Side-chain changes in a minibinder for a Roadblock/LAMTOR2 protein

The target is a Roadblock/LAMTOR2 domain-containing protein from Nitrososphaerota.

Target sequence: MLLTPPQYIVLNKVCESILNVNKKICFAAVINERGRVLQSKDRMGIIDCMPTTKQDMFFMEYSLRQNMRKEFDDDFGDVRYTYTEREKETLFTFPLDNHLIIIACRSGVNPVSFSRKIISIIDQCKIKLDLEKNIDGRLEKQSGRWICK

Starting binder: SLEKIYEKAKSQPFNLKNVKEAVKEVVDYFESKGVIESKQAKQRKKDIDKLSPKEMKIFIRGFFNELLDMGFETKKEKITLQNMRDYFLSNL

Predicted complex (target, then binder):
């Protein structure tokens, strides 16, 4: 689904806000269901230094894995976050509707407290995204409902 | 066509007004292809008019990248959209 100009601006603000949480954050990206990067900030140039094909594989793997995890949402509930601790970096993911936020931090960050901060930022942005969807006039909210006027 | 939109954009001075006009023509093109509904196209063009240069860069990156996920009738159309995205992002 194509987003509106205000919605793309909110996604960029998410990336900016995330980078301001901690200096150890190397990059933040928002990807869609197909692994396409919609917005990103790369403070250290870690991703930009990779060959394009390796970058594509990196983001595609995350999108595919997230789609596979959604198959169990009815059984275990929605994924709140994941992280993978590597020697140099800890990589976090956070679902946001049909998008996925990917964050790389240098090692040493407390993953639980860090994730709680990121979730707070995401929740604030989700409220703004829902408002922009209503203003666009495309959505009647379904269950629990507003009628879009 | 997308190629005509891109050639026109390149032939004009690079400024925010001309970029907005070109991006609105891209919206019209994808409306004509049924990718964007007419009511949505009208609202997006209004939103585009309000964008600052920084906001236009943010919008073009996201919007053009999502359009590139759509099916294209020809490889030339996809390449033209890629080139147009890169042209605007490098100069904004």
């Amino acid at each position: 689904m194509l987003l509106t100009p205000p919605q793309y601006i909110v996604l960029n603000k998410v990336c900016e806000s995330i980078l301001n949480v901690n200096k150890k954050i190397c990059f933040a990206a928002v990807i869609n269901e197909r692994g396409r990067v919609l917005q990103s900030k790369d403070r250290m140039g870690i991703i930009d230094c990779m060959p394009t094909t390796k970058q594509d594989m990196f983001f595609m793997e995350y999108s595919l894995r997230q789609n596979m995890r959604k198959e169990f949402d009815d059984d275990f509930g929605d994924v709140r976050y994941t992280y993978t601790e590597r020697e140099k970096e800890t990589l976090f993911t956070f679902p946001l509707d049909n998008h996925l936020i990917i964050i790389a931090c240098r090692s040493g960050v407390n993953p639980v407290s860090f994730s709680r901060k990121i979730i707070s930022i995401i929740d604030q942005c989700k409220i703004k995204l829902d408002l922009e969807k209503n203003i666009d006039g495309r959505l009647e909210k379904q269950s629990g409902r507003w009628i879009c006027k | 066509s997308l190629e005509k939109i891109y050639e026109k954009a390149k032939s004009q001075p690079f400024n925010l007004k001309n970029v907005k006009e070109a991006v609105k023509e891209v919206v019209d093109y994808f409306e004509s292809k049924g990718v964007i509904e007419s009511k949505q196209a009208k609202q997006r063009k209004k939103d585009i008019d309000k964008l600052s240069p920084k906001e236009m860069k943010i919008f073009i990156r996201g919007f053009f990248n999502e359009l590139l996920d759509m099916g294209f009738e020809t490889k030339k159309e996809k390449i033209t959209l890629q080139n147009m995205r890169d042209y605007f992002l490098s100069n904004l």

All structures and binding effects described here are computed, not measured.

Here E55->I is predicted to lower binding sharply. In the starting binder, E55 sits in helix 4 and rests against the target's I9. Isoleucine might seem a natural partner for another isoleucine, but the variant yields no reliable bound structure. Glutamate's reach or charge may matter, though the contact with I9 alone does not explain so large a loss. E55 stays.

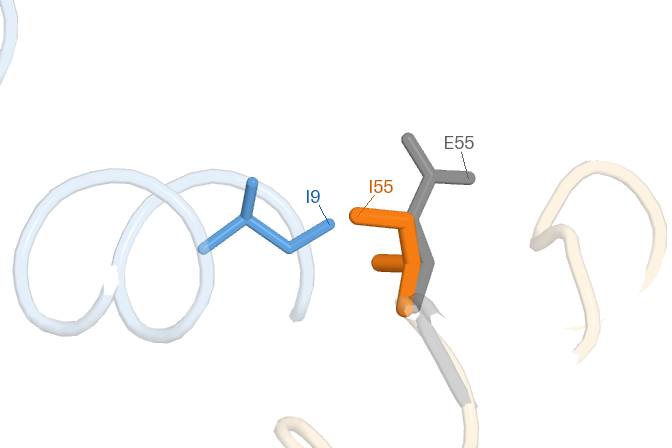
E55->I laid onto the earlier design's pose near the target's I9, with the old side chain gray, the new one orange and target residues blue. In every panel, a dashed line is a polar contact in that particular model; only those that persist from model to model count as bonds in the text.

For this binder, R61->N is predicted to be binding-neutral. The arginine, in helix 4, only grazes the target's L38, Q39 and S40. The shorter asparagine hydrogen-bonds to the backbone of target L38, but elsewhere the binder's I58 loses target Y8 and its F63 loses target L2. These changes may cancel out, and R61 is retained.

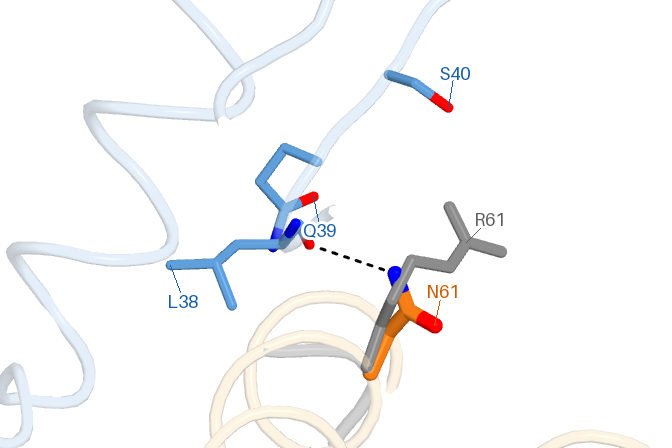
R61->N beside the target's L38, Q39 and S40.

Versus the best design so far, R44->K binds about equally well in the prediction. R44, in binder helix 3, donates a hydrogen bond to the backbone of the target's L2. Lysine bonds to the backbone of neighboring L3 instead. One long, positive side chain apparently substitutes for another along this target loop, with no gain, so arginine remains.

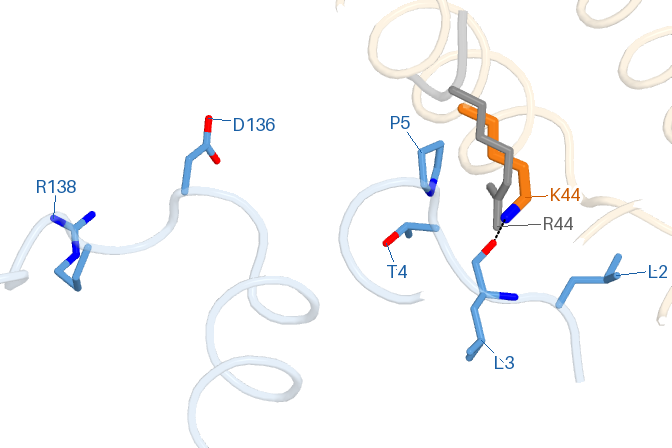
R44->K with target residues L2, L3, T4, P5, D136 and R138.

V35->Y is likely beneficial for binding the target, relative to the best design so far. Position 35 lies in a binder loop, where valine and tyrosine alike only brush the target's L2. Elsewhere, the binder's N65 loses its contact with target R36. The contacts do not explain the improvement, but Y35 is carried forward.

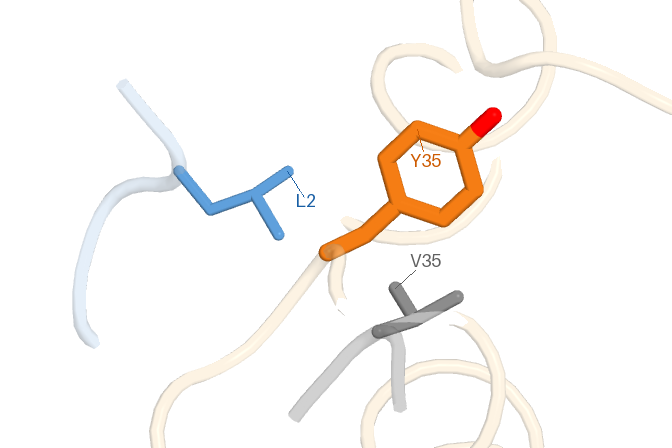
V35->Y near the target's L2.

Here Y35->K keeps predicted binding steady. Lysine is as marginal a neighbor of the target's L2 as tyrosine was, and a salt bridge between binder K54 and target E16 disappears. Since a flexible, charged residue does about as well as an aromatic one, the earlier gain probably does not depend on the ring. The design keeps Y35.

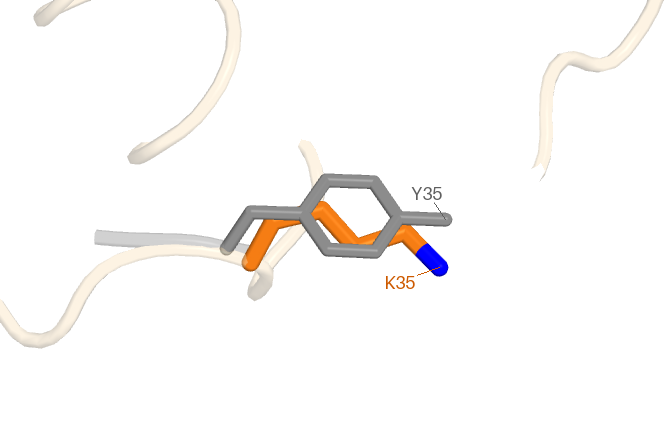
Y35->K, with no target residue close enough to be drawn.

For this binder, Q43->K is expected to make little difference to binding. The glutamine in helix 3 lies against L139, on a target strand. Lysine gives up that contact and only skims the target's D136. Opposite charges can attract, but these two form no salt bridge in the model, and Q43 stays.

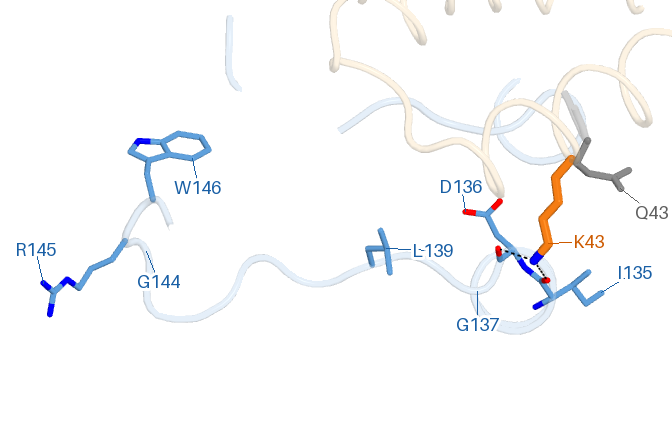
Q43->K with nearby target residues, including D136, G137, L139 and W146.

Versus the best design so far, I58->E is predicted to bind worse. From helix 4, I58 nestles against Y8, I9 and N12 on a target helix, while its backbone hydrogen-bonds to target Q39. Glutamate keeps that bond and adds one to N12, but loses Y8 and I9 and brings a negative charge close to the target's E16. Binder K54 also loses its salt bridge to E16. The new hydrogen bond seems a poor trade for hydrophobic contact, so I58 is kept.

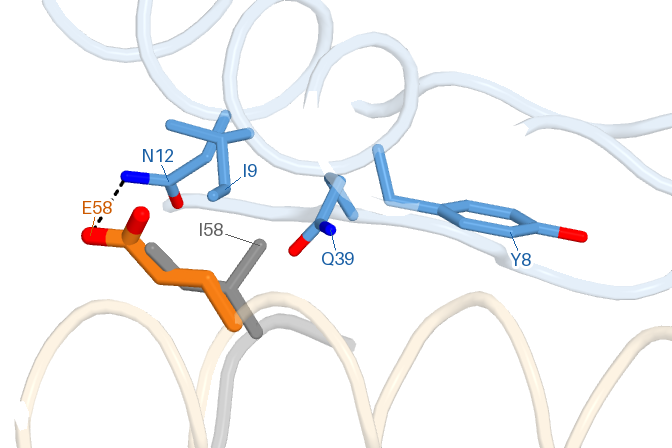
I58->E among the target's Y8, I9, N12 and Q39.

N65->Y is likely detrimental to binding, compared with the best design so far. N65, in helix 4, hydrogen-bonds to the backbone of the target's V37, whereas tyrosine simply leans on that residue. Binder D47 gains contact with target P6, but binder E66 slips off target Y8, and the bridge from binder K54 to target E16 is lost. A bulky ring may fit poorly here and unsettle nearby contacts. Asparagine remains.

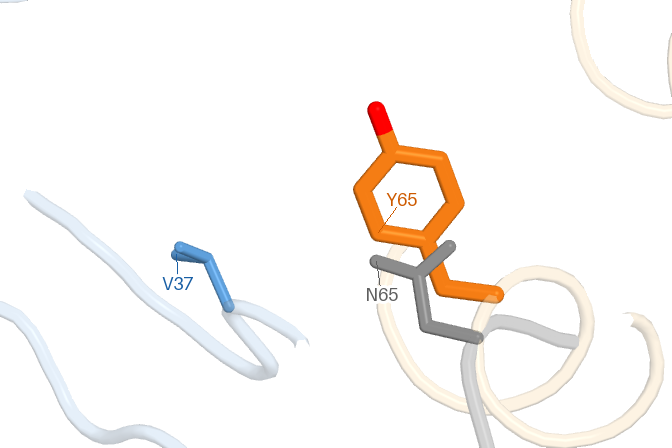
N65->Y next to the target's V37.

Here F63->A raises predicted binding. The phenylalanine in helix 4 touches the target's L2 and Y8, and alanine keeps only Y8. Less contact would not normally suggest an improvement. One possibility is that the ring crowds this spot and a methyl group lets the helix settle more comfortably, though the contacts do not establish that. A63 joins Y35 in the best design so far.

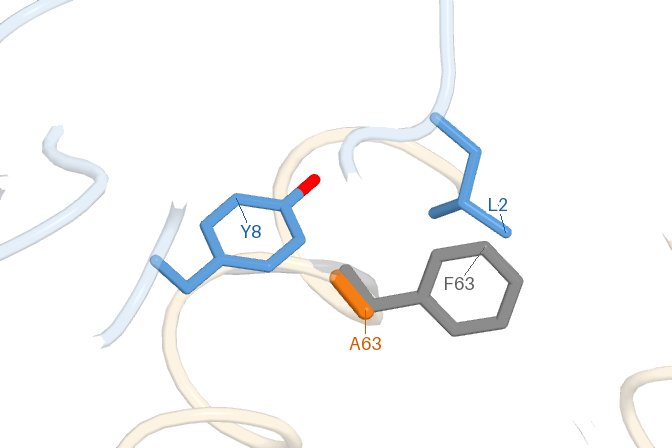
F63->A beside the target's L2 and Y8.

For this binder, E66->W is predicted to hinder binding. E66, in helix 4, lies against the target's Y8 and L38 and hydrogen-bonds to its N32. Tryptophan abandons those partners for M1 and L2 at the start of the target chain, and binder L67 loses its own contact with target L2. Glutamate seems to suit this site by pairing a slim stem with a polar tip, which the large ring cannot mimic. E66 is retained.

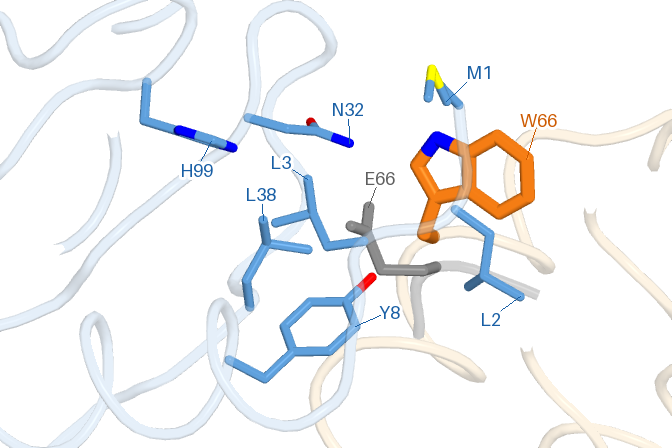
E66->W with nearby target residues, including M1, L2, Y8, N32 and L38.

Versus the best design so far, N65->Q binds worse in the model. Glutamine carries the same amide one carbon farther out, and trades the hydrogen bond to the target's V37 backbone for contact with its R36 and L38. Binder residues D47, E66 and D69 gain contacts, while binder R44 loses its hold on target L3 and T4. With so much shifting, the loss is hard to pin on one interaction. N65 stays.

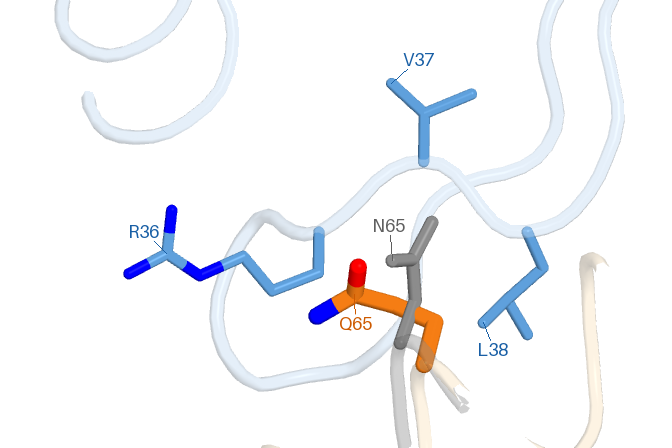
N65->Q alongside the target's R36, V37 and L38.

R44->P is likely neutral for binding, relative to the best design so far. By now the binder's R44 hydrogen-bonds to the backbone of target L2 and L3, touches L3 and T4, and forms a salt bridge with target D136. Proline keeps only the T4 contact, and it can also strain a helix. Together with the lysine result, this suggests that arginine's many contacts add little net benefit. With nothing gained, R44 remains.

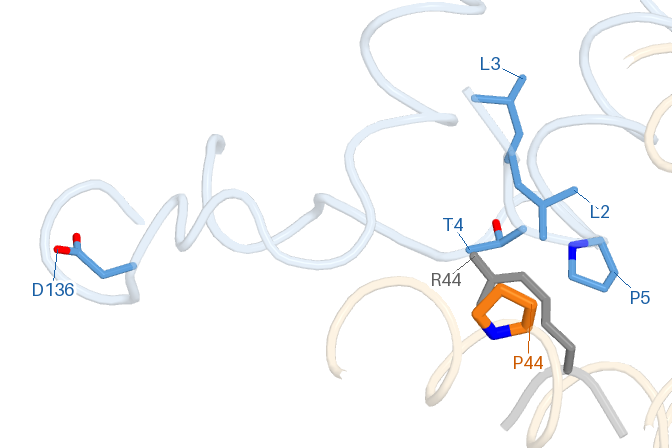
R44->P with the target's L2, L3, T4, P5 and D136.

Here G62->D is predicted to lower binding drastically, and no dependable complex emerges. G62, in helix 4, makes only glancing contact with the target's Y8, L38 and Q39. For glycine, sparse contact can mean that the backbone sits too close to leave room for a side chain. Aspartate would probably push both bulk and charge into that gap. Glycine is kept.

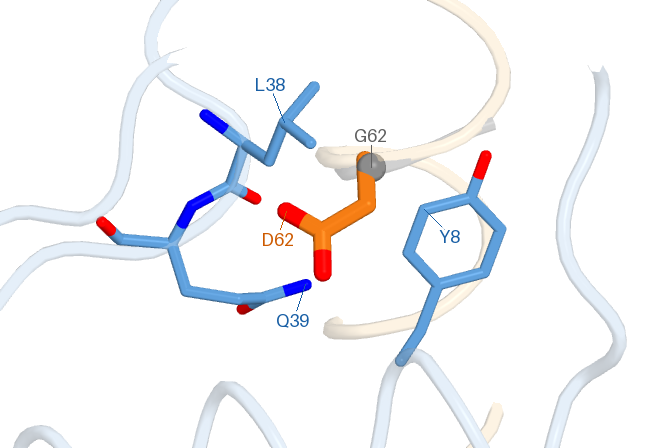
G62->D laid onto the earlier design's pose, near the target's Y8, L38 and Q39.

For this binder, L68->M is computed to be binding-neutral. Both hydrophobic side chains sit in helix 4 at the fringe of the target's R36. Next door, binder D69 loses a hydrogen bond to target N32 without apparent cost. Position 68 seems too peripheral for this mild swap to matter, and leucine stays.

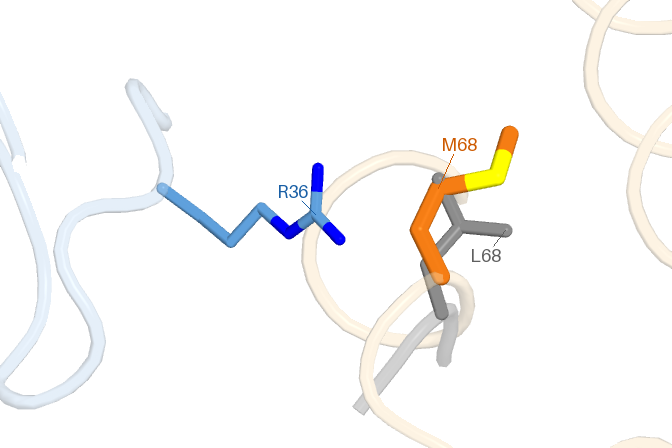
L68->M near the target's R36.

Versus the best design so far, D47->Y is predicted to bind better. The aspartate in helix 3 touches only the target's P5. Tyrosine spreads across target T4, P5, P6, L139 and W146, spanning the start of a helix and nearby strand residues. Aromatic rings sit well against proline and other nonpolar side chains, which plausibly explains the gain. Binder R44 loses its hydrogen bond to target L3 and its salt bridge to target D136, again suggesting they are dispensable. Y47 is carried forward.

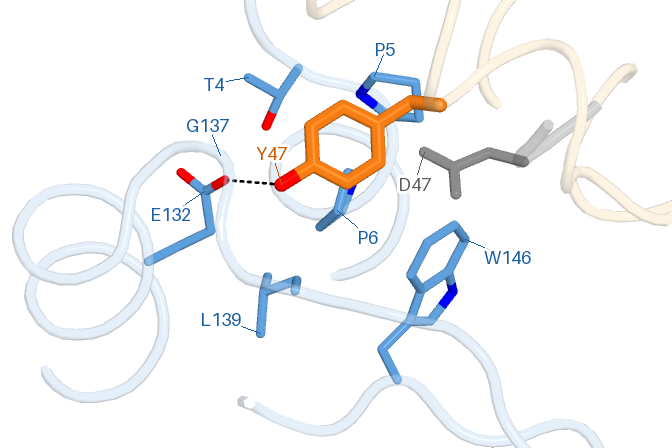
D47->Y with nearby target residues, including T4, P5, P6, L139 and W146.

I58->F is likely to be severely detrimental to binding, relative to the best design so far. Phenylalanine keeps the contact with target N12 and the backbone hydrogen bond to target Q39, but loses the target's Y8 and I9, just as glutamate did. Being hydrophobic therefore seems insufficient here: isoleucine's compact, branched shape appears to fit where a flat ring does not. I58 remains.

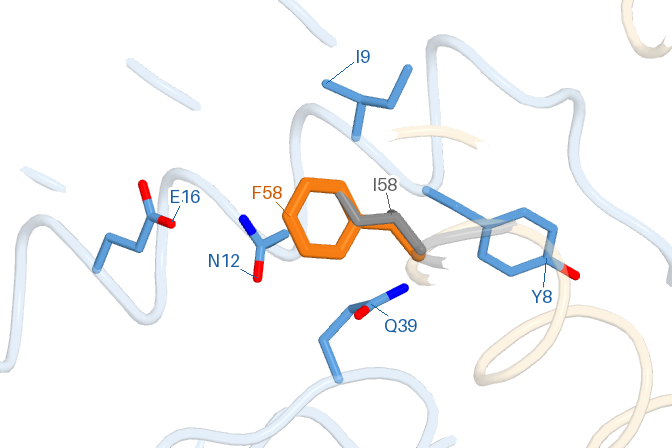
I58->F among the target's Y8, I9, N12, E16 and Q39.

Here N65->Q, now in a binder containing Y47, keeps predicted binding steady. Glutamine again exchanges the hydrogen bond to the target's V37 backbone for contact with its R36 and L38. Binder E66 loses target Y8, binder D69 loses its bond to target N32, and binder R61 comes near the like-charged target K41. The same mutation was unfavorable earlier, so its cost may depend on the surrounding design, and the V37 bond is not always needed. N65 is retained.

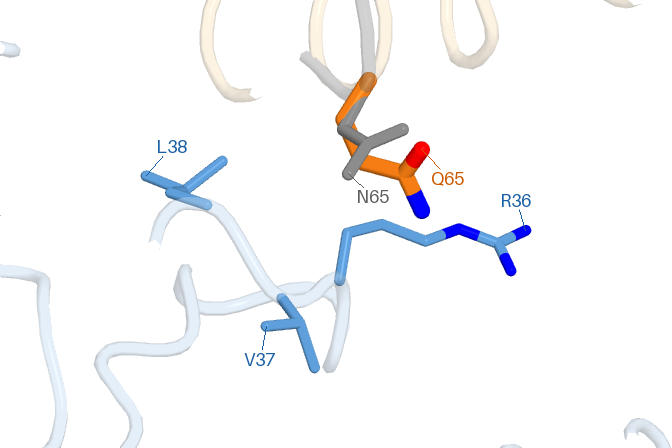
N65->Q in the Y47 design, alongside the target's R36, V37 and L38.

The best design overall carries V35->Y/F63->A/D47->Y. It is predicted to bind far better than the starting binder, and its interface is modelled with confidence.

Final binder: SLEKIYEKAKSQPFNLKNVKEAVKEVVDYFESKGYIESKQAKQRKKYIDKLSPKEMKIFIRGAFNELLDMGFETKKEKITLQNMRDYFLSNL

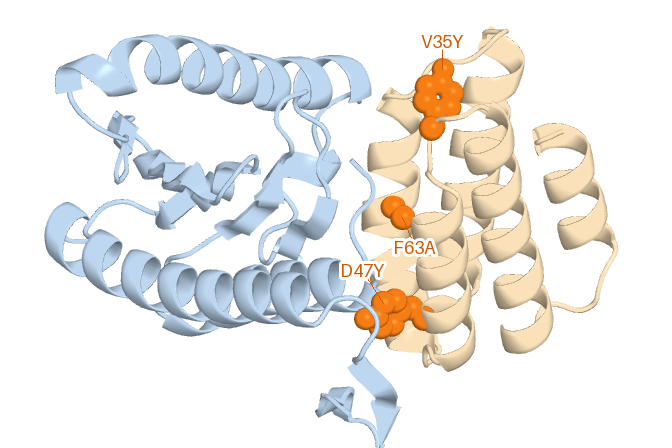
The final complex, with the target pale blue, the binder pale orange and the side chains that differ from the start shown as orange spheres.

The predictions favor a binder whose helix 4 fits closely against the target's Y8, I9, N12, L38 and Q39. That means branched isoleucine at binder position 58, glycine at 62 and small alanine at 63. In the final model, the backbone of binder G62 hydrogen-bonds directly to that of target L38, consistent with a tight approach. On helix 3, the predictions favor tyrosine at 47, covering the nonpolar patch formed by the target's P5, P6, L139 and W146. Binder F59 and L51 also touch target P5, though neither was varied.

Around this core, the predictions favor polar side chains with the reach to meet their partners. Binder E55 ends up forming a salt bridge with target K141 and a hydrogen bond with target W146, neither of which isoleucine could make. Binder E66 hydrogen-bonds to target Y8 and N32, and binder D69, never varied, pairs with target R36. Asparagine is the safest of the residues tried at binder position 65. Positions 43, 44, 61 and 68 tolerate the swaps tested, while at 35 tyrosine is favored over valine for unclear reasons and lysine does about as well.

The changes to avoid, by these predictions, are isoleucine at binder position 55, glutamate at 58, aspartate at 62, and large rings at 58, 63, 65 and 66. This target appears to welcome aromatic bulk over its proline patch and to prefer compact or slender residues along the binder's helix 4 at those tested sites.